# Reading a minibinder's interface with an ASCH domain

The target, an ASCH domain-containing protein from Actinomycetes: MDDRARSPEPHVVDAFWADARVRSGLAGEEIYQGRSSAAALCPPAWAFGDSRRMADELCRLVLDGTKTATAGAWWEFGDEPLPDAGELSIVCDGDGRPRALLRLTRVRRVRFDEVDAEHARAEGEGDRSLESWRRDHQAFFERIDDGEHPFRPDMEVVLQEFEVLARA

The starting minibinder: RDDRNIDDYEIIGQPPKPYKHDDRPRLLFYLRRKEGARDDDDDDANKQTSLLVNIDTGDYEIVERPRYFR

A model of the two together, with the target as the first chain:
Amino acid sequence: MDDRARSPEPHVVDAFWADARVRSGLAGEEIYQGRSSAAALCPPAWAFGDSRRMADELCRLVLDGTKTATAGAWWEFGDEPLPDAGELSIVCDGDGRPRALLRLTRVRRVRFDEVDAEHARAEGEGDRSLESWRRDHQAFFERIDDGEHPFRPDMEVVLQEFEVLARA
Amino acid sequence: RDDRNIDDYEIIGQPPKPYKHDDRPRLLFYLRRKEGARDDDDDDANKQTSLLVNIDTGDYEIVERPRYFR
């Protein structure tokens, strides 16, 4: 229980979103482009990692500009389409507090063993090397596997690059 | 048993995404559970809820998947 990031409350996320869309300039873009109010729906809110501590640590890296990318396992998307560049989301810390509004800039589906050093650096963890990235992400994917998807070096991962549009 | 009730959810995020599954047209919506509809044992920031709609039949499915990004 104490080891999992807390889910954000909807009203807290909504308050962050209302403020962030103004500060990021998205509200002005909506008026300028004539977009409907339905296009201003609150983005999904989520936390990094599989623990409260990891959620806090990786969120801090995003806020300080060190982390500009993330990776996830292919199976977490099921048969759903991948996210697209331009999609918004809200990253929260381990206490369920919204901390940043993100916009995806690039989405790729690649084999784990084909992830390159540039992506490893962009994820911003540890010494930012590809070797550490591979070691740490293998352990991570093995830890979150529910018995259905054993780790394989040729498994696909979804790489998402992003920019921060607003901070809490 | 535990049939998810669509009325417990609200649509969030971008406009729905069309896609195909087994050559059948579908729409993807992202969902969030409404305030007050939560169960205590499901308070986890690492889940994503989707509404999957078969465009031809109007049948739908609500899916909760773990989403662990690092």

The binder's strands lie against an acidic stretch of the target, from E76 to E87. Its loops meet the target's N-terminal segment, and its tail reaches a pocket lined by target M54, E125, H137 and F140. All structures and binding outcomes here are computed, not measured.

Mutations are always in the binder, and each variant is built on and compared with the running best, initially the starting design.

## The tail and the N-terminal contacts

Should I worry about R32K+E35D+D44N+R70S? Binder R32, D44 and R70 form salt bridges with target D14, R4 and E125 respectively, while binder E35 hydrogen-bonds to target H11.

Prediction: Yes, binding should be far worse. Binder K32 keeps its bridge, but N44 and S70 cannot. Serine retains the backbone hydrogen bonds yet no longer reaches target M54, so an underfilled pocket may contribute.

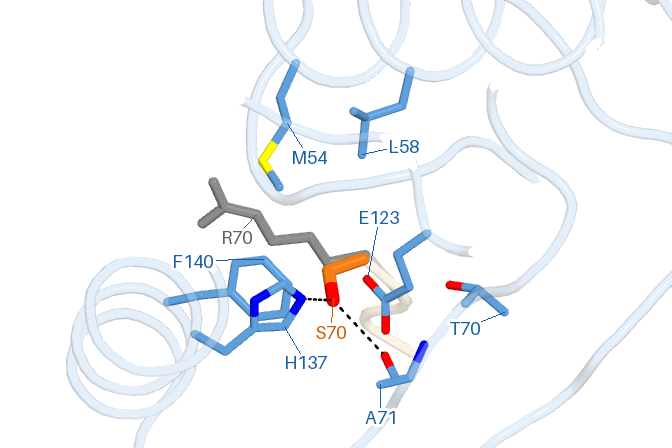
R70S near target M54, H137 and F140, with the old side chain gray, the new one orange and target residues blue. Only one of the repeated predictions is pictured each time, with dashes for its possible hydrogen bonds; the description keeps to bonds found in a majority of the models.

After K17E+D44T+R67L+R70E, how well does the binder bind? Binder K17 pairs with target D84 and E87, D44 with target R4, R67 with target E80, and R70 with target E125.

Prediction: Probably less well. These salt bridges all disappear, and binder E70 puts a negative charge beside target E125. Such an acidic surface likely prefers the original positive charges.

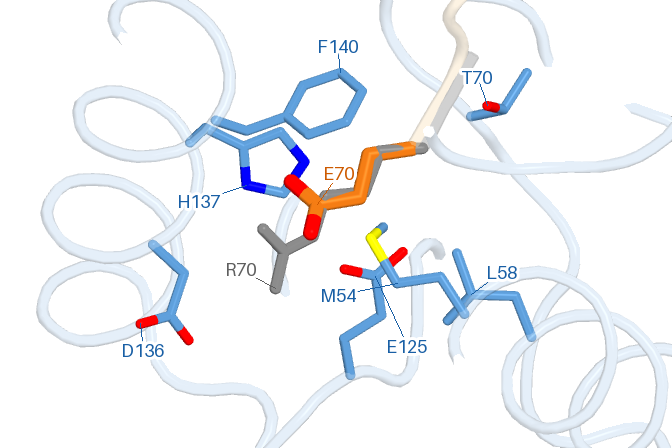
R70E among target M54, E125, H137 and F140.

Does I12L+K17A+E35A+Y68W strengthen or weaken the complex? Binder I12 rests on target P44 and Y68 on target D50, F140 and I144, while K17 and E35 supply polar contacts.

Prediction: It weakens it. Binder L12 and W68 touch more of the target, but neither alanine holds a steady contact. The extra packing apparently cannot repay the lost polar interactions.

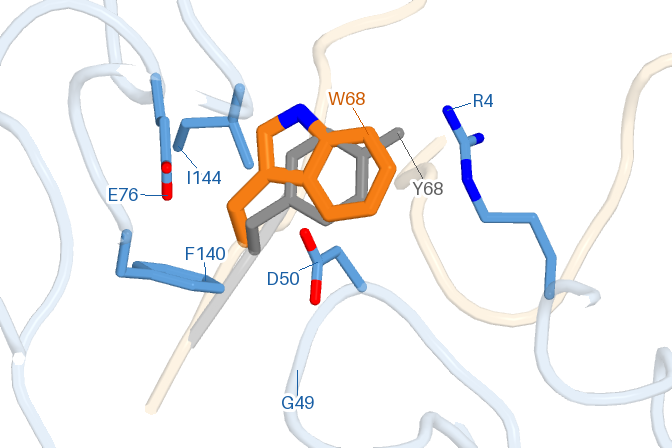
Y68W beside target R4, D50, F140 and I144.

Is Q14E+E35D an upgrade? Binder Q14 hydrogen-bonds to target E87, and E35 to target H11.

Prediction: No, more of a sidegrade. Binder E14 still leans on target E87 and D35 on target P10, but those hydrogen bonds are gone, suggesting they are dispensable. The starting design remains the running best.

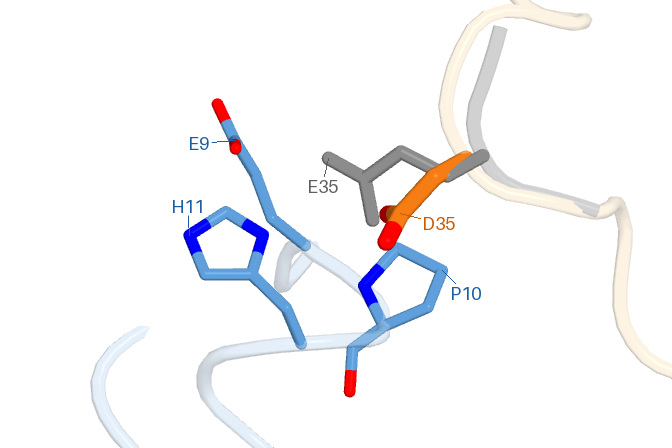
E35D near target E9, P10 and H11.

Would R32Y+A45V+S50D+Y68V be a gain or a loss? Binder R32 pairs with target D14, A45 touches target A5, S50 hydrogen-bonds to target E80, and Y68 lies against target F140 and I144.

Prediction: A large loss. The binder cannot be placed with confidence, so its new contacts are unknown. An aspartate facing target E80 and the loss of the ring at binder position 68 are plausible causes.

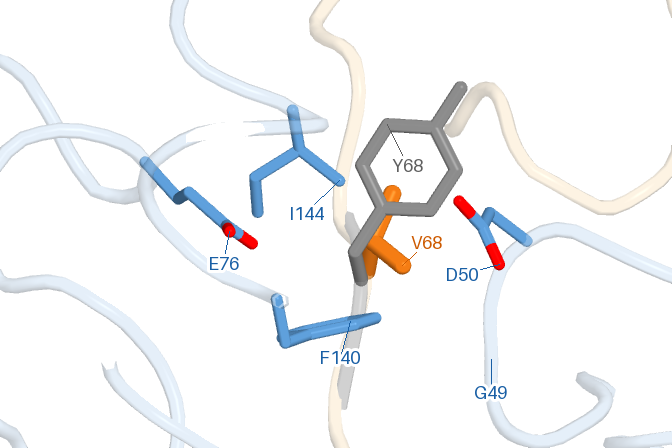
Y68V with target D50, E76, F140 and I144.

## The strands and the acidic stretch

Is Q48F+P66L cause for concern? Binder Q48 only grazes target P44, and P66 only grazes target E76.

Prediction: No, it should enhance binding. Binder F48 settles against target W46, and Y30 gains a hydrogen bond to target E87, while L66 stays peripheral. Aromatic packing is the likely benefit, though neither mutation is tested alone. Both are carried forward in the new running best.

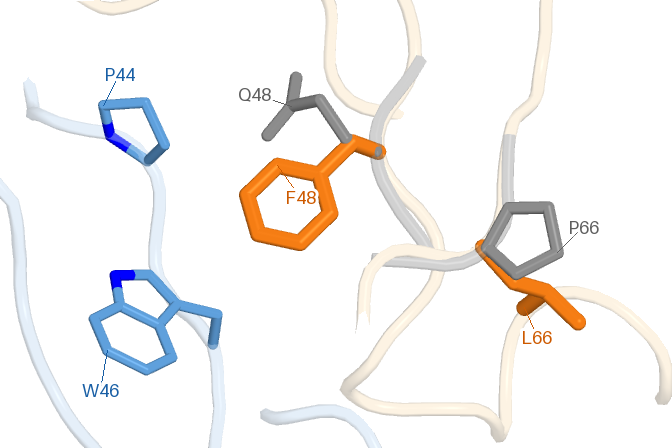
Q48F+P66L, shown with target P44 and W46.

How does binding fare after I11T+I12A+K17S+F69M? Binder I11 brushes target L41, I12 touches target P44, K17 bridges target D84 and E87, and F69 nestles against target W46 and F77.

Prediction: Probably far worse. Binder A12 loses its packing and S17 its salt bridges. Binder M69 finds target Q160 but leaves F77, so a flexible chain may be a poor substitute for the ring.

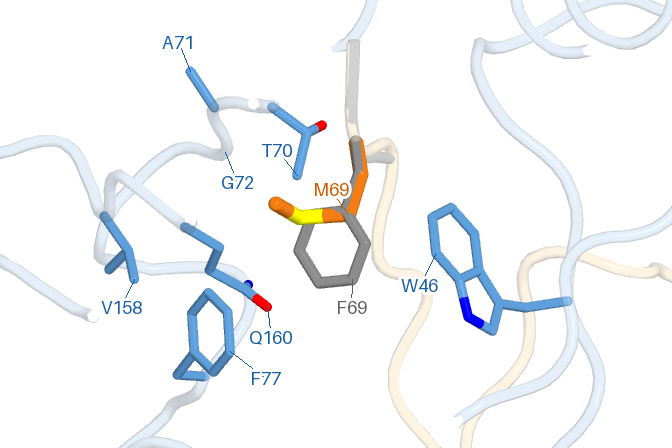
F69M among target W46, F77 and Q160.

Does Q14F+K17N+L28W+R67I tighten or loosen the complex? Binder Q14 touches target E87 and L28 touches target P81, while K17 and R67 form salt bridges along the acidic stretch.

Prediction: It loosens it greatly. Binder F14 shifts to target L41, and W28 adds packing on target E80. However, N17 disengages and I67 cannot pair with target E80, again suggesting that bulk does not replace charge here.

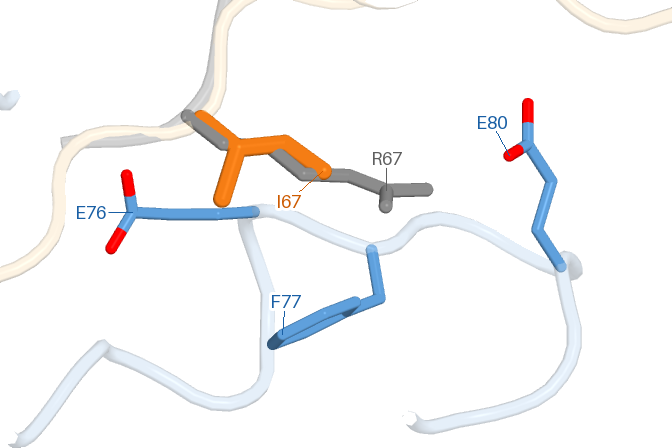
R67I beside target E76, F77 and E80.

Does Y19D+L28R+R32K+A45E count as an upgrade? Binder Y19 and L28 flank target P81, R32 pairs with target D14, and A45 makes a backbone hydrogen bond to target A5.

Prediction: No, a downgrade. Binder R28 gains a salt bridge to target E87, but D19 and K32 make only glancing contact and E45 loses the backbone bond. The unchanged binder K17 also lets go of target D84, which may add to the cost.

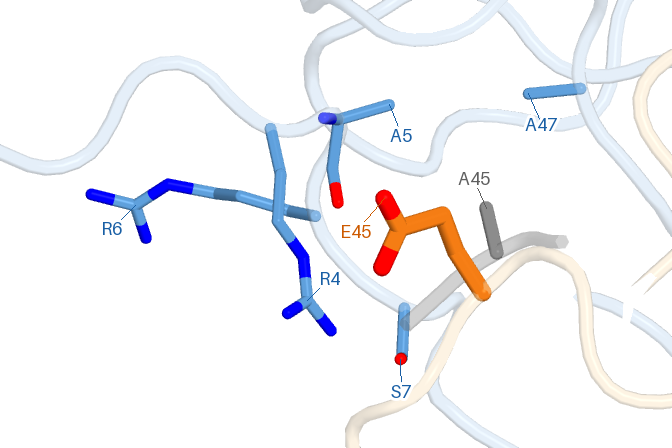
A45E near target A5, S7 and A47.

Is G13R+R32K+S50V+Y68H a gain or a loss? Binder G13 bonds backbone to backbone with target C42, R32 pairs with target D14, S50 hydrogen-bonds to target E80, and Y68 covers target F140 and I144.

Prediction: A large loss. Binder H68 keeps that packing and adds a hydrogen bond to target E76, and K32 keeps its bridge. The likelier culprits are R13 and V50, which forfeit their positions' hydrogen bonds.

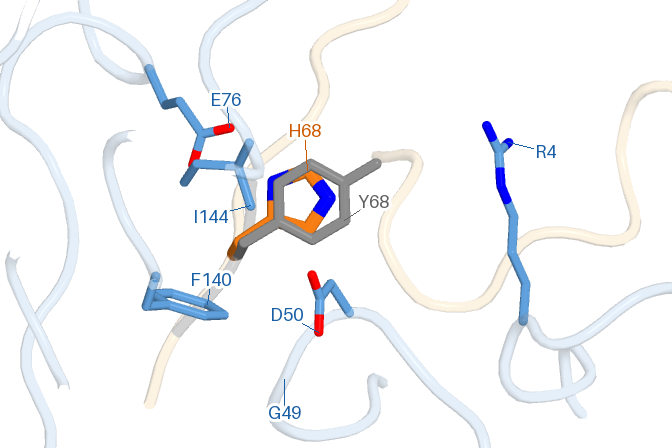
Y68H among target D50, E76, F140 and I144.

## The binder's loops and position 68

Should H21Y+D40E+D41E+Y68H worry me? Binder H21 hydrogen-bonds to target D79, D40 and D41 have no lasting contacts, and Y68 sits against target D50, F140 and I144.

Prediction: No, binding should improve. Binder Y21 keeps the hydrogen bond and H68 again adds one to target E76. The glutamates hardly engage, but nearby binder R38 gains contacts with target S7 and E9. No single mutation can be credited, though H68 now looks less likely to have caused the previous loss. All four join the running best.

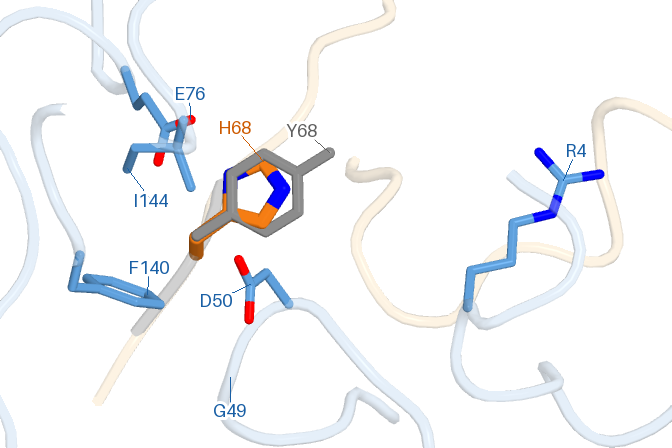
Y68H with target R4, D50, E76 and F140.

With I12V+Y19F+L28F+E35D, how well does it bind? Binder I12 touches target P44, Y19 and L28 touch target P81, and E35 hydrogen-bonds to target H11.

Prediction: Probably less well. The hydrophobic contacts persist, while binder D35 loses target H11. Since E35D is tolerated alongside Q14E, the contacts offer no clear explanation.

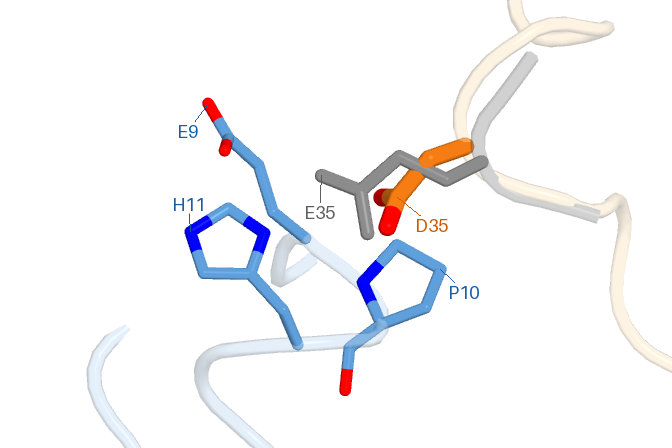
E35D beside target E9, P10 and H11.

Does D43W+D44F strengthen or weaken binding? Binder D43 and D44 form salt bridges with target R6 and R4 respectively.

Prediction: It weakens it. Binder W43 bonds to target S7 through its backbone and F44 lies on target D2 and R4, but both bridges vanish. Binder N46 also loses its hydrogen bonds to target A47 and G49. This arginine-bearing segment seems to prefer acidic partners.

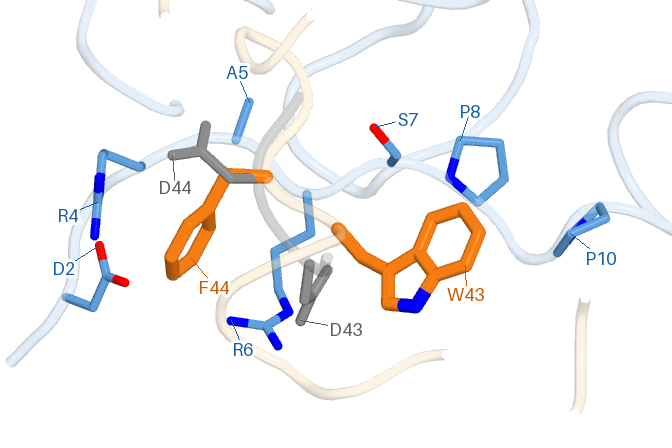
D43W+D44F along target D2, R4, R6 and S7.

Is Y19F+L28K+A45S+H68R a step up? Binder Y19 and L28 touch target P81, A45 bonds to the backbone of target A5 and A47, and H68 contacts target D50, E76, F140 and I144.

Prediction: No, a step down. Binder K28 and R68 gain salt bridges to target E80 and E76. Yet R68 leaves target D50 and F140, and S45 leaves target A47, so close fit may matter more than added charge at these positions.

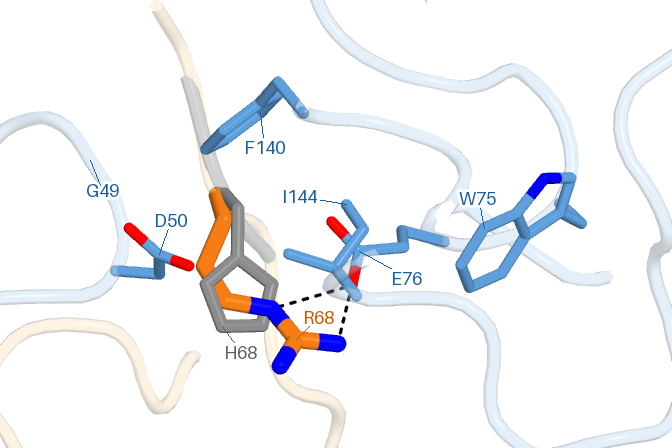
H68R near target G49, E76, F140 and I144.

## The tail pocket and the surrounding surface

Would R38H+F69R help or hurt binding? Binder R38 hydrogen-bonds to the backbone of target S7 and P8, while F69 packs against target W46, G72 and F77.

Prediction: It hurts. Binder H38 has no stable contact, and R69 keeps target W46 but loses G72 and F77. Histidine is probably too short for its job, and arginine too polar for an aromatic niche.

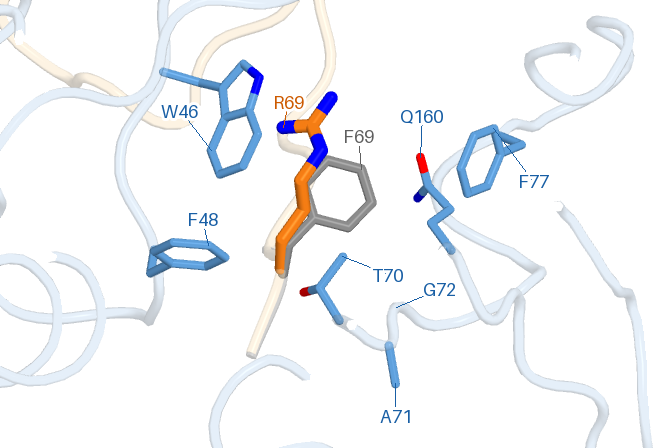
R69, from F69R, among target W46, F48, T70 and F77.

Should I be nervous about P15G+P16H+A45V+R70Y? Neither binder proline has a steady contact, A45 lies against target A5 and A47, and R70 pairs with target E125.

Prediction: Yes, binding is expected to worsen. Binder H16 bonds to target D84, but K17 loses its bridge there. V45 trades its original backbone bonds for wider packing. Y70 fills the pocket without pairing with target E125, suggesting that charge matters there as well as size.

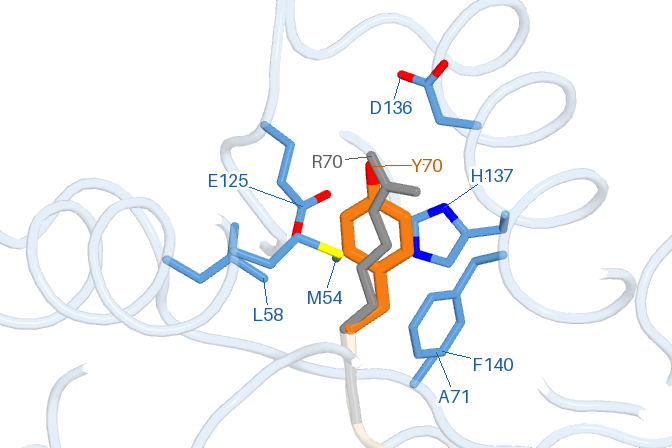
R70Y among target M54, L58, E125 and F140.

After S50Y+H68R, how good is binding? Binder S50 hydrogen-bonds to target E80, and H68 hydrogen-bonds to target E76 while resting on F140.

Prediction: Probably far worse. Binder R68 again pairs with target E76 at the expense of D50 and F140. Y50 loses the hydrogen bond, and neighboring binder L52 comes off target E80. Position 50 may need a small hydroxyl side chain.

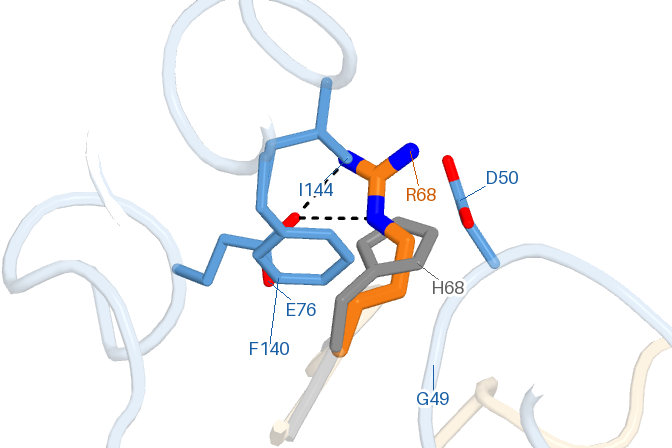
H68R beside target D50, E76, F140 and I144.

Does P16N+Y21F+F48V+R67V make the complex stronger or weaker? Binder P16 has no regular partner, Y21 hydrogen-bonds to target D79, F48 touches target W46, and R67 pairs with target E80.

Prediction: Weaker. Binder F21 lacks the bonding hydroxyl, V48 no longer reaches target W46, and V67 loses the salt bridge. Any of these could contribute.

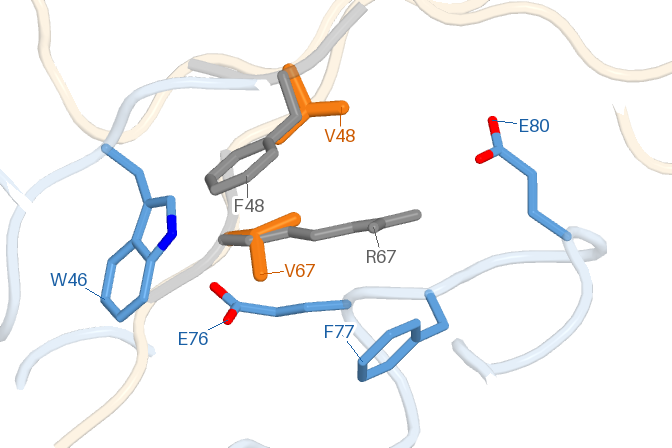
R67V and F48V with target W46, E76, F77 and E80.

Is I12V+K17R+Y30L+E35R an upgrade? Binder I12 touches target P44, K17 bridges target D84 and E87, Y30 hydrogen-bonds to target E87, and E35 to target H11.

Prediction: No, a downgrade. Binder V12, L30 and R35 offer only packing. R17 keeps the positive charge but merely skims target E87, hinting that lysine's shape matters too.

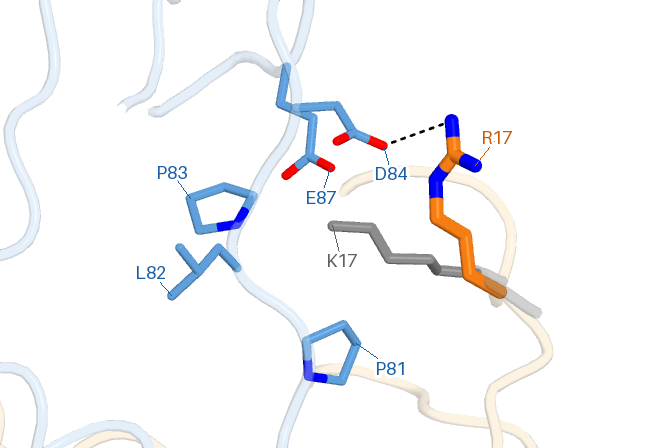
K17R near target L82, D84 and E87.

## What this target wants

The best design overall carries H21Y+D40E+D41E+Q48F+P66L+Y68H, and is predicted to bind better than the start through a confidently modelled interface.

Its sequence: RDDRNIDDYEIIGQPPKPYKYDDRPRLLFYLRRKEGARDEEDDDANKFTSLLVNIDTGDYEIVERLRHFR

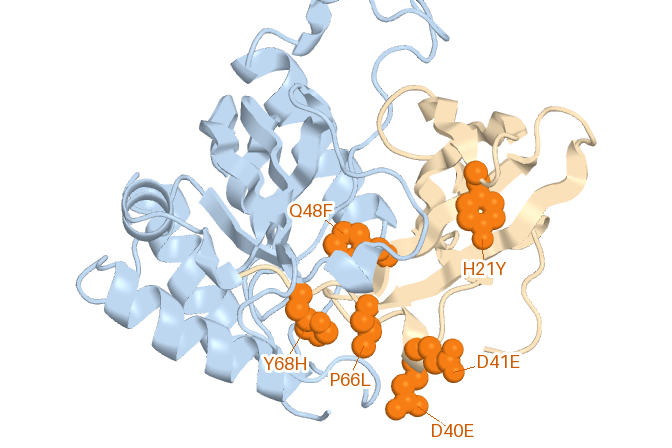
The final complex, with the target pale blue, the binder pale orange and side chains that differ from the start as orange spheres.

Since mutations come in groups, preferences at single positions are inferences. The predictions favor well-placed positive charges on the binder: K17 for target D84 and E87, R67 for target E80, and R70 for the pocket at target E125. Facing the target's N-terminal segment, they favor binder R32, R38 and the acidic pair D43 and D44.

They also favor rings: binder F48 and F69 against target W46, and a histidine or tyrosine at binder position 68 against target F140. Binder G13, A45 and S50 are best left small, with their hydrogen bonds intact, and position 21 suits a side chain that can bond to target D79. Binder Q14 and E35 tolerate at least a conservative change.

Avoid trading salt bridges for hydrophobic bulk, enlarging the small residues, or putting arginine in place of the tail's rings. In these predictions, a new contact seldom makes up for a well-placed one that is lost.